The target was primosomal replication protein N from Betaproteobacteria.

Target sequence: MTPDADAAAERTSGTGGSNRVRLAGRLIERDALRQTPAGIDVIAFRVLHESQAMEAGGQREVRAEVDAVAFEGQARLLAGCGLDTALAVEGFLCARSRRSKRLVLHVTKLEFSEGD

Starting antibody Fv, with VH and VL each numbered sequentially: VH: EVQLLESGGGLVQPGGSLRLSCAASGFDLDGYRMSWVRQAPGKGLEWVSSIYDFDDGTYYADSVKGRFTISRDNSKNTLYLQMNSLRAEDTAVYYCARFISLLSSDENDESVWGQGTTVTVSS VL: QAVLTQPASLSASPGASASLTCTLRSGISVGDYAIYWYQQKPGSPPQYLLRYQSDSAKQQGSGVPSRFSGSKDASANAGILLISGLQSEDEADYYCMIDYGNDSVFGGGTKLTVL

In silico complex, binder last:
């Protein structure tokens, strides 16, 4: 373990204002695979998350449809999988555009439901 | 209410140029995928060009690549189509349209079309 | 081969149902695409009807009656626009569209006549 590398990683993720979301769900909607102007594969998709959580002393159902975008190899993997595929995504939240109040999860890590 | 209004059509000779405009109201067009679609007399719809809100990517049908340029001016909320080296087969009604994408600004957006502007390329 | 193929015309009686097909060419699967549907009446711009990717990923346009619905027939490799309870004002041209790579691609359109 290198203290400087760990401190730098922690500062980037912790001191820059943490912005990391991990979510498990099912792929419920997907755009066509396309390329950015720079020739980078990109895909937009939607994940349905359903769970239960404790909040304010009571259990509640949690349902969220999360819009996401993936690039390069992850985009190609998503283009090849079927709707309703179980997956887990991790990434950071961004506004869709400067003027939008809606958020998009920029995926940096993608796992399908079968074993680690 | 969401509206799109095209202008700039007209009669032009082959080899000429024309710039179409599309004024948007009721929404900010830079938050959506915007497209030009044309329809030649008596024919079906033909996609011409799109500009994406997410990455500002621009895309063109093969029939117009190198001759047409899509752009937008966010300060005027206006989409443009610059058409150069016009040919007789470019004669059509040109529609400005808001297309749907998952990365659009609104969760429940829908496609919206203008009334069209007519371009005639003839000697 | 065209990416999308629609029959040029279709006739149906008032009150009946019409099933309009949008067939994808060999080598691409309807299961991979959202199918967009548009209606166009003579002298008017196209109007958005609906989008269908799956039963859990679909959208009806504002003011579009529920008698318009989308589906897919995987065995025919086709998107389907179903119009039930046909009315005389449903007589129009109908176009399908998909996003295919970097392009948006329209079908050739179907002229629906309501007799």
């Amino acid at each position: 373990m290198t203290p400087d590398a760990d401190a730098a990683a922690e500062r980037t993720s912790g001191t820059g204002g943490s912005n990391r979301v991990r979510l498990a769900g099912r792929l419920i909607e997907r755009d066509a695979l396309r390329q950015t102007p720079a020739g980078i594969d990109v895909i937009a998709f939607r994940v349905l998350h359903e769970s239960q959580a404790m909040e304010a002393g009571g259990q509640r159902e949690v349902r969220a449809e999360v819009d996401a975008v993936a690039f390069e190899g992850q985009a190609r993997l998503l283009a090849g999988c079927g709707l309703d595929t179980a997956l887990a995504v991790e990434g950071f939240l961004c506004a869709r555009s400067r003027r939008s109040k809606r958020l998009v999860l920029h995926v940096t890590k993608l796992e399908f439901s079968e074993g680690d | 209410e969401v509206q799109l209004l095209e202008s700039g059509g007209g009669l032009v000779q082959p080899g000429g140029s024309l710039r179409l405009s599309c004024a948007a109201s009721g929404f900010d067009l830079d938050g959506y995928r915007m497209s030009w679609v044309r329809q030649a007399p008596g024919k079906g719809l033909e996609w011409v060009s799109s500009i994406y809100d997410f990455d500002d990517g621009t895309y063109y049908a093969d029939s117009v690549k190198g001759r047409f340029t899509i752009s937008r001016d966010n300060s005027k909320n206006t989409l443009y189509l610059q058409m150069n080296s016009l040919r007789a087969e470019d004669t059509a009604v040109y529609y400005c349209a808001r297309f749907i994408s998952l990365l659009s600004s609104d969760e429940n957006d829908e496609s919206v079309w203008g009334q069209g502007t007519t371009v005639t390329v003839s000697s | 081969q065209a990416v999308l193929t629609q029959p040029a015309s279709l006739s149906a009686s008032p009150g009946a149902s019409a099933s309009l097909t949008c067939t994808l060419r060999s080598g691409i699967s309807v299961g991979d695409y959202a199918i967009y549907w548009y209606q166009q009446k003579p002298g008017s711009p196209p109007q958005y009807l609906l989008r269908y990717q799956s039963d859990s990923a679909k959208q009806q346009g504002s003011g579009v009656p529920s008698r318009f619905s989308g589906s897919k027939d995987a065995s025919a490799n086709a998107g389907i626009l179903l119009i039930s309870g046909l009315q005389s004002e449903d007589e129009a041209d109908y176009y399908c569209m998909i996003d295919y790579g970097n392009d948006s691609v329209f079908g050739g359109g179907t002229k629906l006549t309501v007799l």

All structures and outcomes below were predicted rather than measured, and real binding may differ.

The first candidate combined VL S54L and A57Y in CDR-L2, and its predicted binding was impaired. The leucine settled against target L83, which serine had only grazed, while the tyrosine lay against target I28 instead of E29. VL Q53 lost its hydrogen bond to the target R30 backbone, a cost that may have outweighed the added hydrophobic contact.

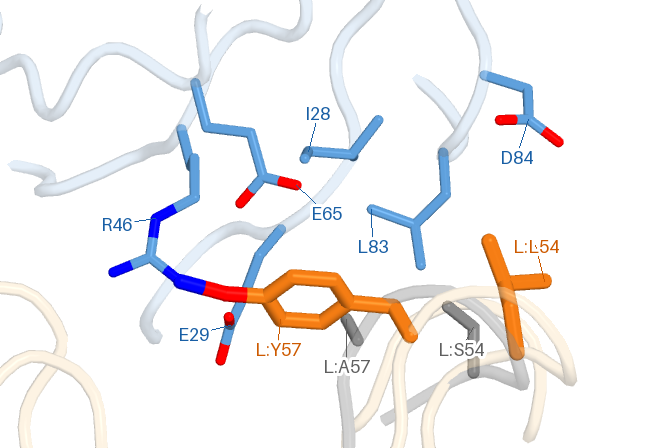
VL S54L and A57Y are shown near target I28, E29 and L83, with old side chains gray, new ones orange and target residues blue. The close-ups each come from a single predicted structure, whose polar contacts are dashed; only those that persist from model to model count as bonds in the text.

VH S101Y and S105R, in CDR-H3, were compared with the starting design, and the computed outcome was positive for binding. The tyrosine made little contact, and the arginine sat near the like-charged target R99, so the benefit was probably indirect. VH L102 gained contact with target D67 and a backbone hydrogen bond to target R102, and VH E107 formed a salt bridge with target R46, although VH F54 lost some packing. Both replacements were carried forward.

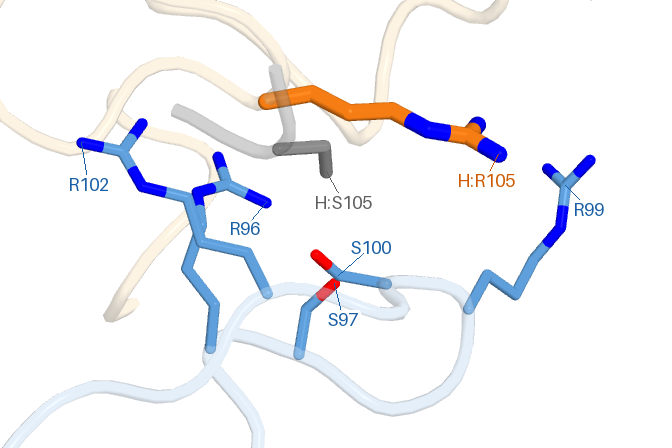
VH S105R is shown with target R96, S97, R99, S100 and R102.

Under VL A57V, predicted affinity moved sharply downward. Valine rested against target E29 as alanine had, but VH L102 lost both of its new contacts. A branched side chain at this CDR-L2 site may have shifted how the Fv sat on the target.

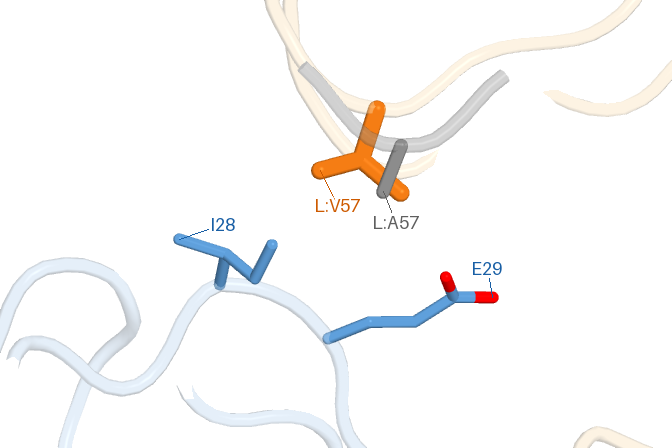
VL A57V is shown with target I28 and E29.

Together, VH D30Q in CDR-H1 and L102F in CDR-H3 pushed modelled binding far downward. Neutral glutamine gave up the salt bridge to target R99. Phenylalanine still touched target A44 and F45 but lacked the leucine's backbone hydrogen bonds to target D31 and R102. Neighbouring VH L103 and S104 also lost backbone bonds, suggesting that the ring displaced the loop.

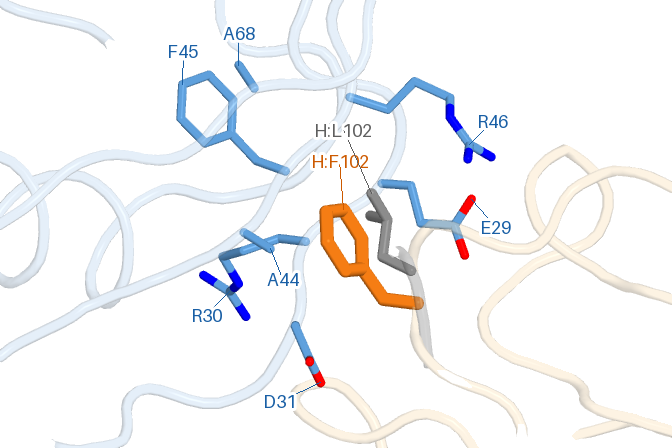
VH L102F is shown with target E29, D31, A44 and F45.

The candidate carrying VH G31D and VL Q53L was predicted to perform worse than the best design so far. The CDR-H1 aspartate paired with target R99, whereas glycine had made a backbone hydrogen bond to target R96. The leucine preserved packing against target E29 and L83 but could not reproduce glutamine's hydrogen bond to the R30 backbone. The salt bridge from VH E107 to target R46 also disappeared.

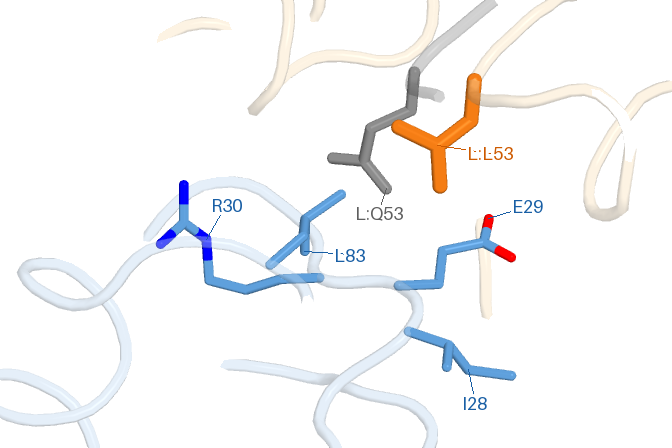
VL Q53L is shown with target E29, R30 and L83.

Predicted binding was severely impaired in the CDR-H2 candidate VH D56T with Y59F. Threonine gained a hydrogen bond to target R34, but removing the tyrosine hydroxyl eliminated bonds to that arginine and the target Q35 backbone. Salt bridges from VH D55 to target R34 and from VH D30 to target R99 were lost too. The new bond apparently could not replace this polar network.

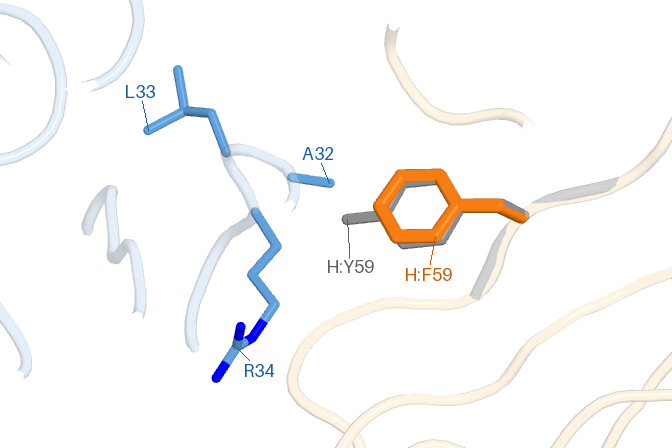
VH Y59F is shown near target A32, L33 and R34, with the old binder laid onto the new pose.

For VL D99E in CDR-L3, the computed outcome was strongly negative for binding. Both acids only brushed target A32, so the local contacts did not explain so large an effect. Farther away, VH L102 again lost contact with target D67.

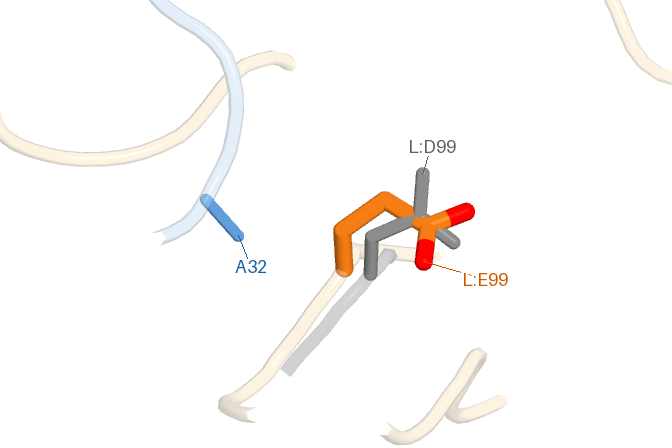
VL D99E is shown with target A32.

Under VH L102Y alone, expected affinity fell steeply. Tyrosine contacted target D31 and A44 but gave up the leucine's packing on target E29, F45 and D67, along with its backbone hydrogen bonds. VH L103 shifted from target R96 and V104 toward R46 and D67, much as it had beside phenylalanine. The repeated rearrangement suggested that this site accommodated leucine better than a bulky, rigid ring.

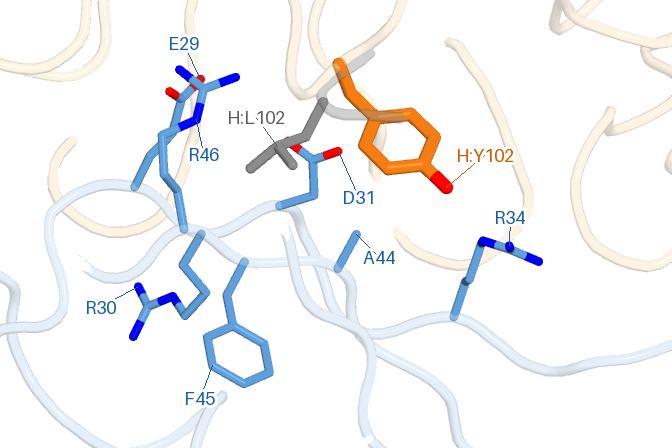
VH L102Y is shown with target E29, D31, A44, F45 and R46.

The pair VH D53G and R105Y pushed predicted binding downward. Tyrosine relieved the like-charge approach to target R99 and spread along the surrounding loop, but glycine removed a CDR-H2 salt bridge to target R96. VH E107 also lost its bridge to target R46, and VL N102 its bond to the target Q35 backbone. These polar losses plausibly exceeded the packing gain.

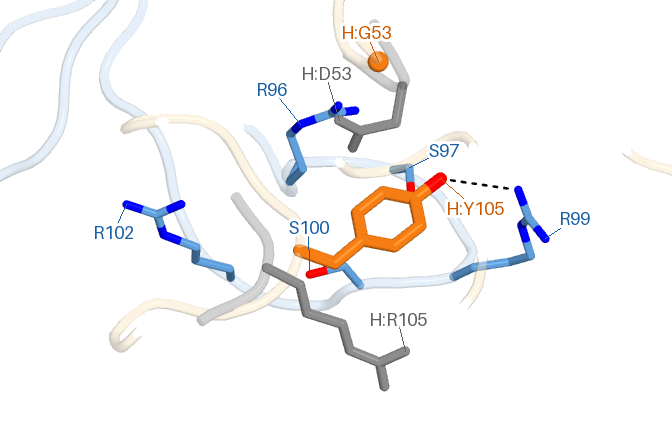
VH D53G and R105Y are shown with target R96, S97, R99 and S100.

Against the target, VH D53Y with VL N102Q was predicted to perform far worse than the best design so far. The aspartate had paired with target R96, and the CDR-L3 asparagine had bonded to the target Q35 backbone. The new complex could not be placed reliably, leaving its contacts and the cause of the decline uncertain.

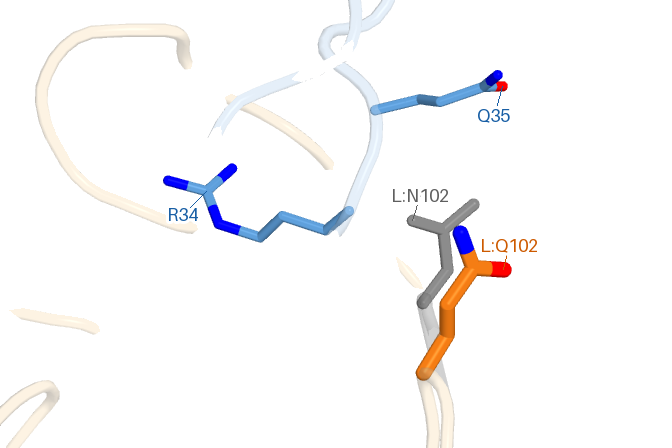
VL N102Q is shown with target R34 and Q35.

Modelled binding of the VH G57F and S104Y candidate was impaired. The CDR-H2 phenylalanine added packing against target T36 and P37. The CDR-H3 tyrosine leaned on target R96, and its backbone bonded to target R46 instead of R102. Meanwhile, VH L102 lost its backbone bonds and its contact with target D67, so the added aromatic surface seemed to come at the expense of CDR-H3 seating.

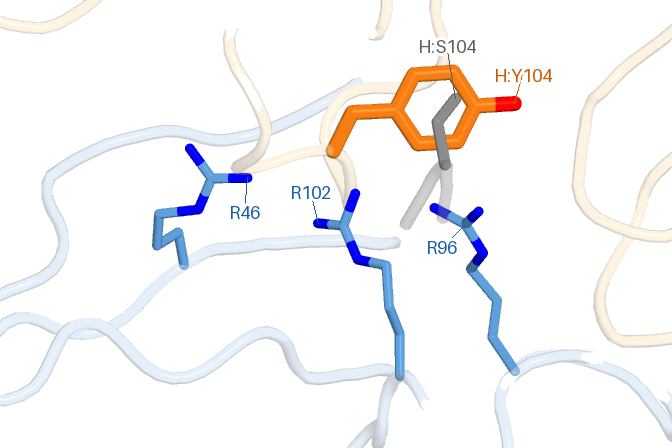
VH S104Y is shown near target R46, R96 and R102, with the old binder laid onto the new pose.

VL D32K and A57Y together gave a strongly negative computed outcome. The CDR-L1 lysine kept a backbone hydrogen bond to target R30, but the charge reversal abolished the salt bridge to that arginine. As in the first candidate, the tyrosine moved to target I28 and VL Q53 lost its bond to the target R30 backbone. Either replacement could have contributed.

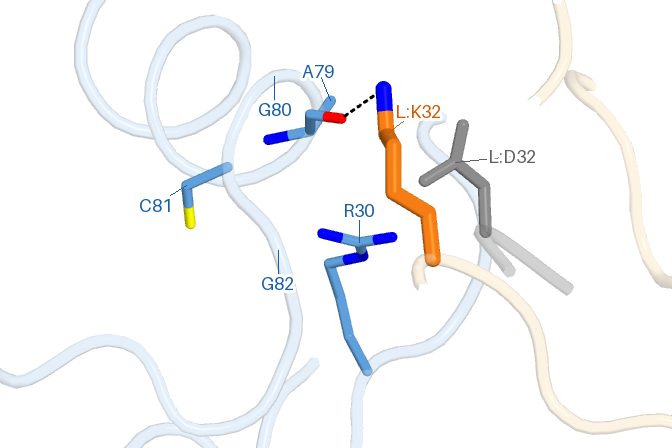
VL D32K is shown with target R30 and A79 to G82.

Under VH E107D and VL D99N, predicted affinity moved downward. The CDR-H3 glutamate had bridged to target R46 and R102, whereas aspartate, one methylene shorter, held no stable contact. The asparagine remained at the margin of target A32. Lost reach was a likely explanation, although the two replacements were not tested separately.

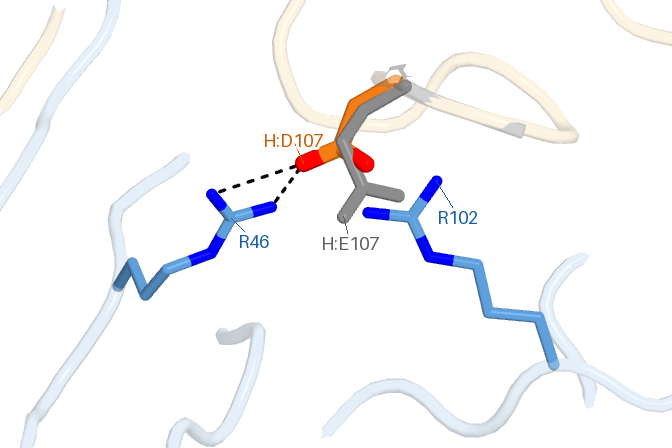
VH E107D is shown with target R46 and R102.

VH G31Y pushed expected binding in neither direction. Tyrosine lay against target R99 and bonded to its backbone, replacing glycine's backbone bond to target R96, while VH E107 lost its bridge to target R46. Gains and losses appeared to cancel, and the replacement was not kept.

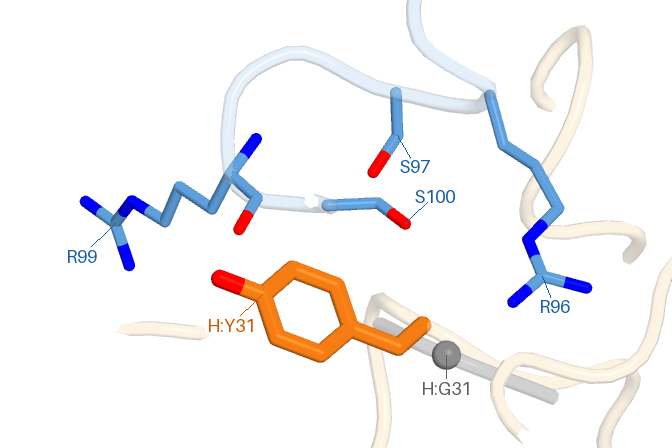
VH G31Y is shown with target R96, S97, R99 and S100.

The VL A34K candidate was predicted to perform better than the best design so far. Alanine at this CDR-L1 position had made no lasting contact, but the long, positive lysine formed salt bridges with target E29 and D31. Engaging both acids apparently outweighed the loss of the VL R51 bridge to target E29 and the VL D32 backbone bond to target R30. The replacement was carried forward.

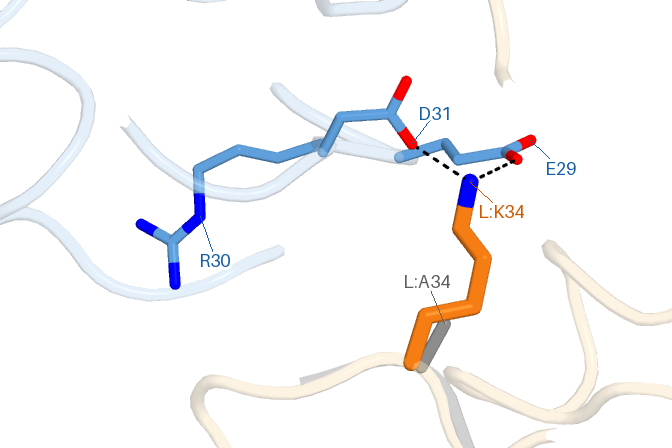
VL A34K is shown with target E29, R30 and D31.

Predicted binding was essentially unchanged with VH D28T and D56G. Threonine gave up a CDR-H1 salt bridge to target R99, perhaps tolerably because VH D30 also paired with that arginine. Glycine, like the aspartate before it, only skimmed target P37. Neither replacement was kept.

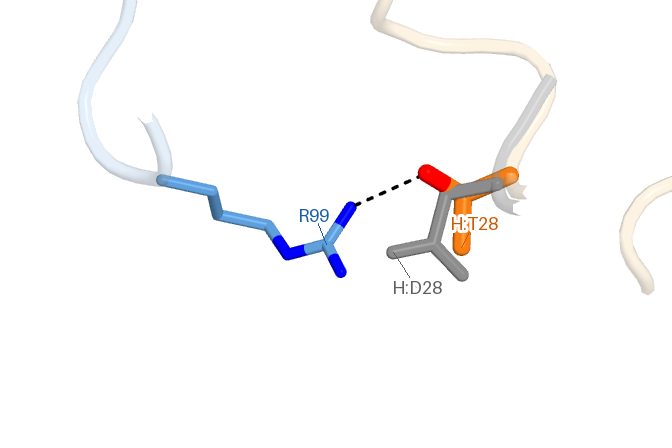
VH D28T is shown with target R99.

The best design overall carried VH S101Y, VH S105R and VL A34K. It had a confidently modelled interface and was predicted to bind far better than the starting Fv.

Final sequence: VH: EVQLLESGGGLVQPGGSLRLSCAASGFDLDGYRMSWVRQAPGKGLEWVSSIYDFDDGTYYADSVKGRFTISRDNSKNTLYLQMNSLRAEDTAVYYCARFIYLLSRDENDESVWGQGTTVTVSS VL: QAVLTQPASLSASPGASASLTCTLRSGISVGDYKIYWYQQKPGSPPQYLLRYQSDSAKQQGSGVPSRFSGSKDASANAGILLISGLQSEDEADYYCMIDYGNDSVFGGGTKLTVL

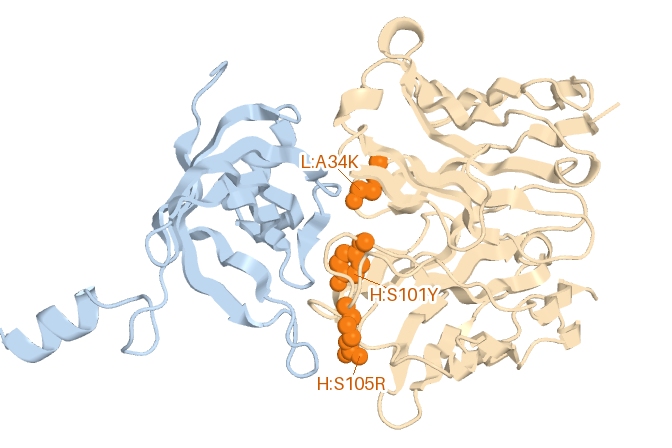
The whole final complex is shown with the target pale blue, the binder pale orange and the side chains that differ from the start as orange spheres.

Overall, the predictions favored a closely seated CDR-H3 surrounded by complementary charges. At the centre, aliphatic VH L102 and L103 covered target A44, F45, V69 and V104 and, with the small VH S104, supplied backbone hydrogen bonds. VH Y101 and R105 were favored as a pair. Acids met the target's arginines, with VH D30 facing R99, VH D53 facing R96, VH D55 facing R34, the longer VH E107 facing R46 and VL D32 facing R30. Target E29 and D31 instead suited a positive partner, VL K34. Hydroxyl or amide side chains at VH Y59, VL Q53 and VL N102 bonded to the target backbone.

The predictions disfavored aromatic rings in place of VH L102, larger residues at VL A57 and lengthening of VL D99. Candidates that traded established polar contacts for extra packing fared no better and usually worse. The clearest gain from a single replacement came where a previously unused position received a charge matching the nearby target surface.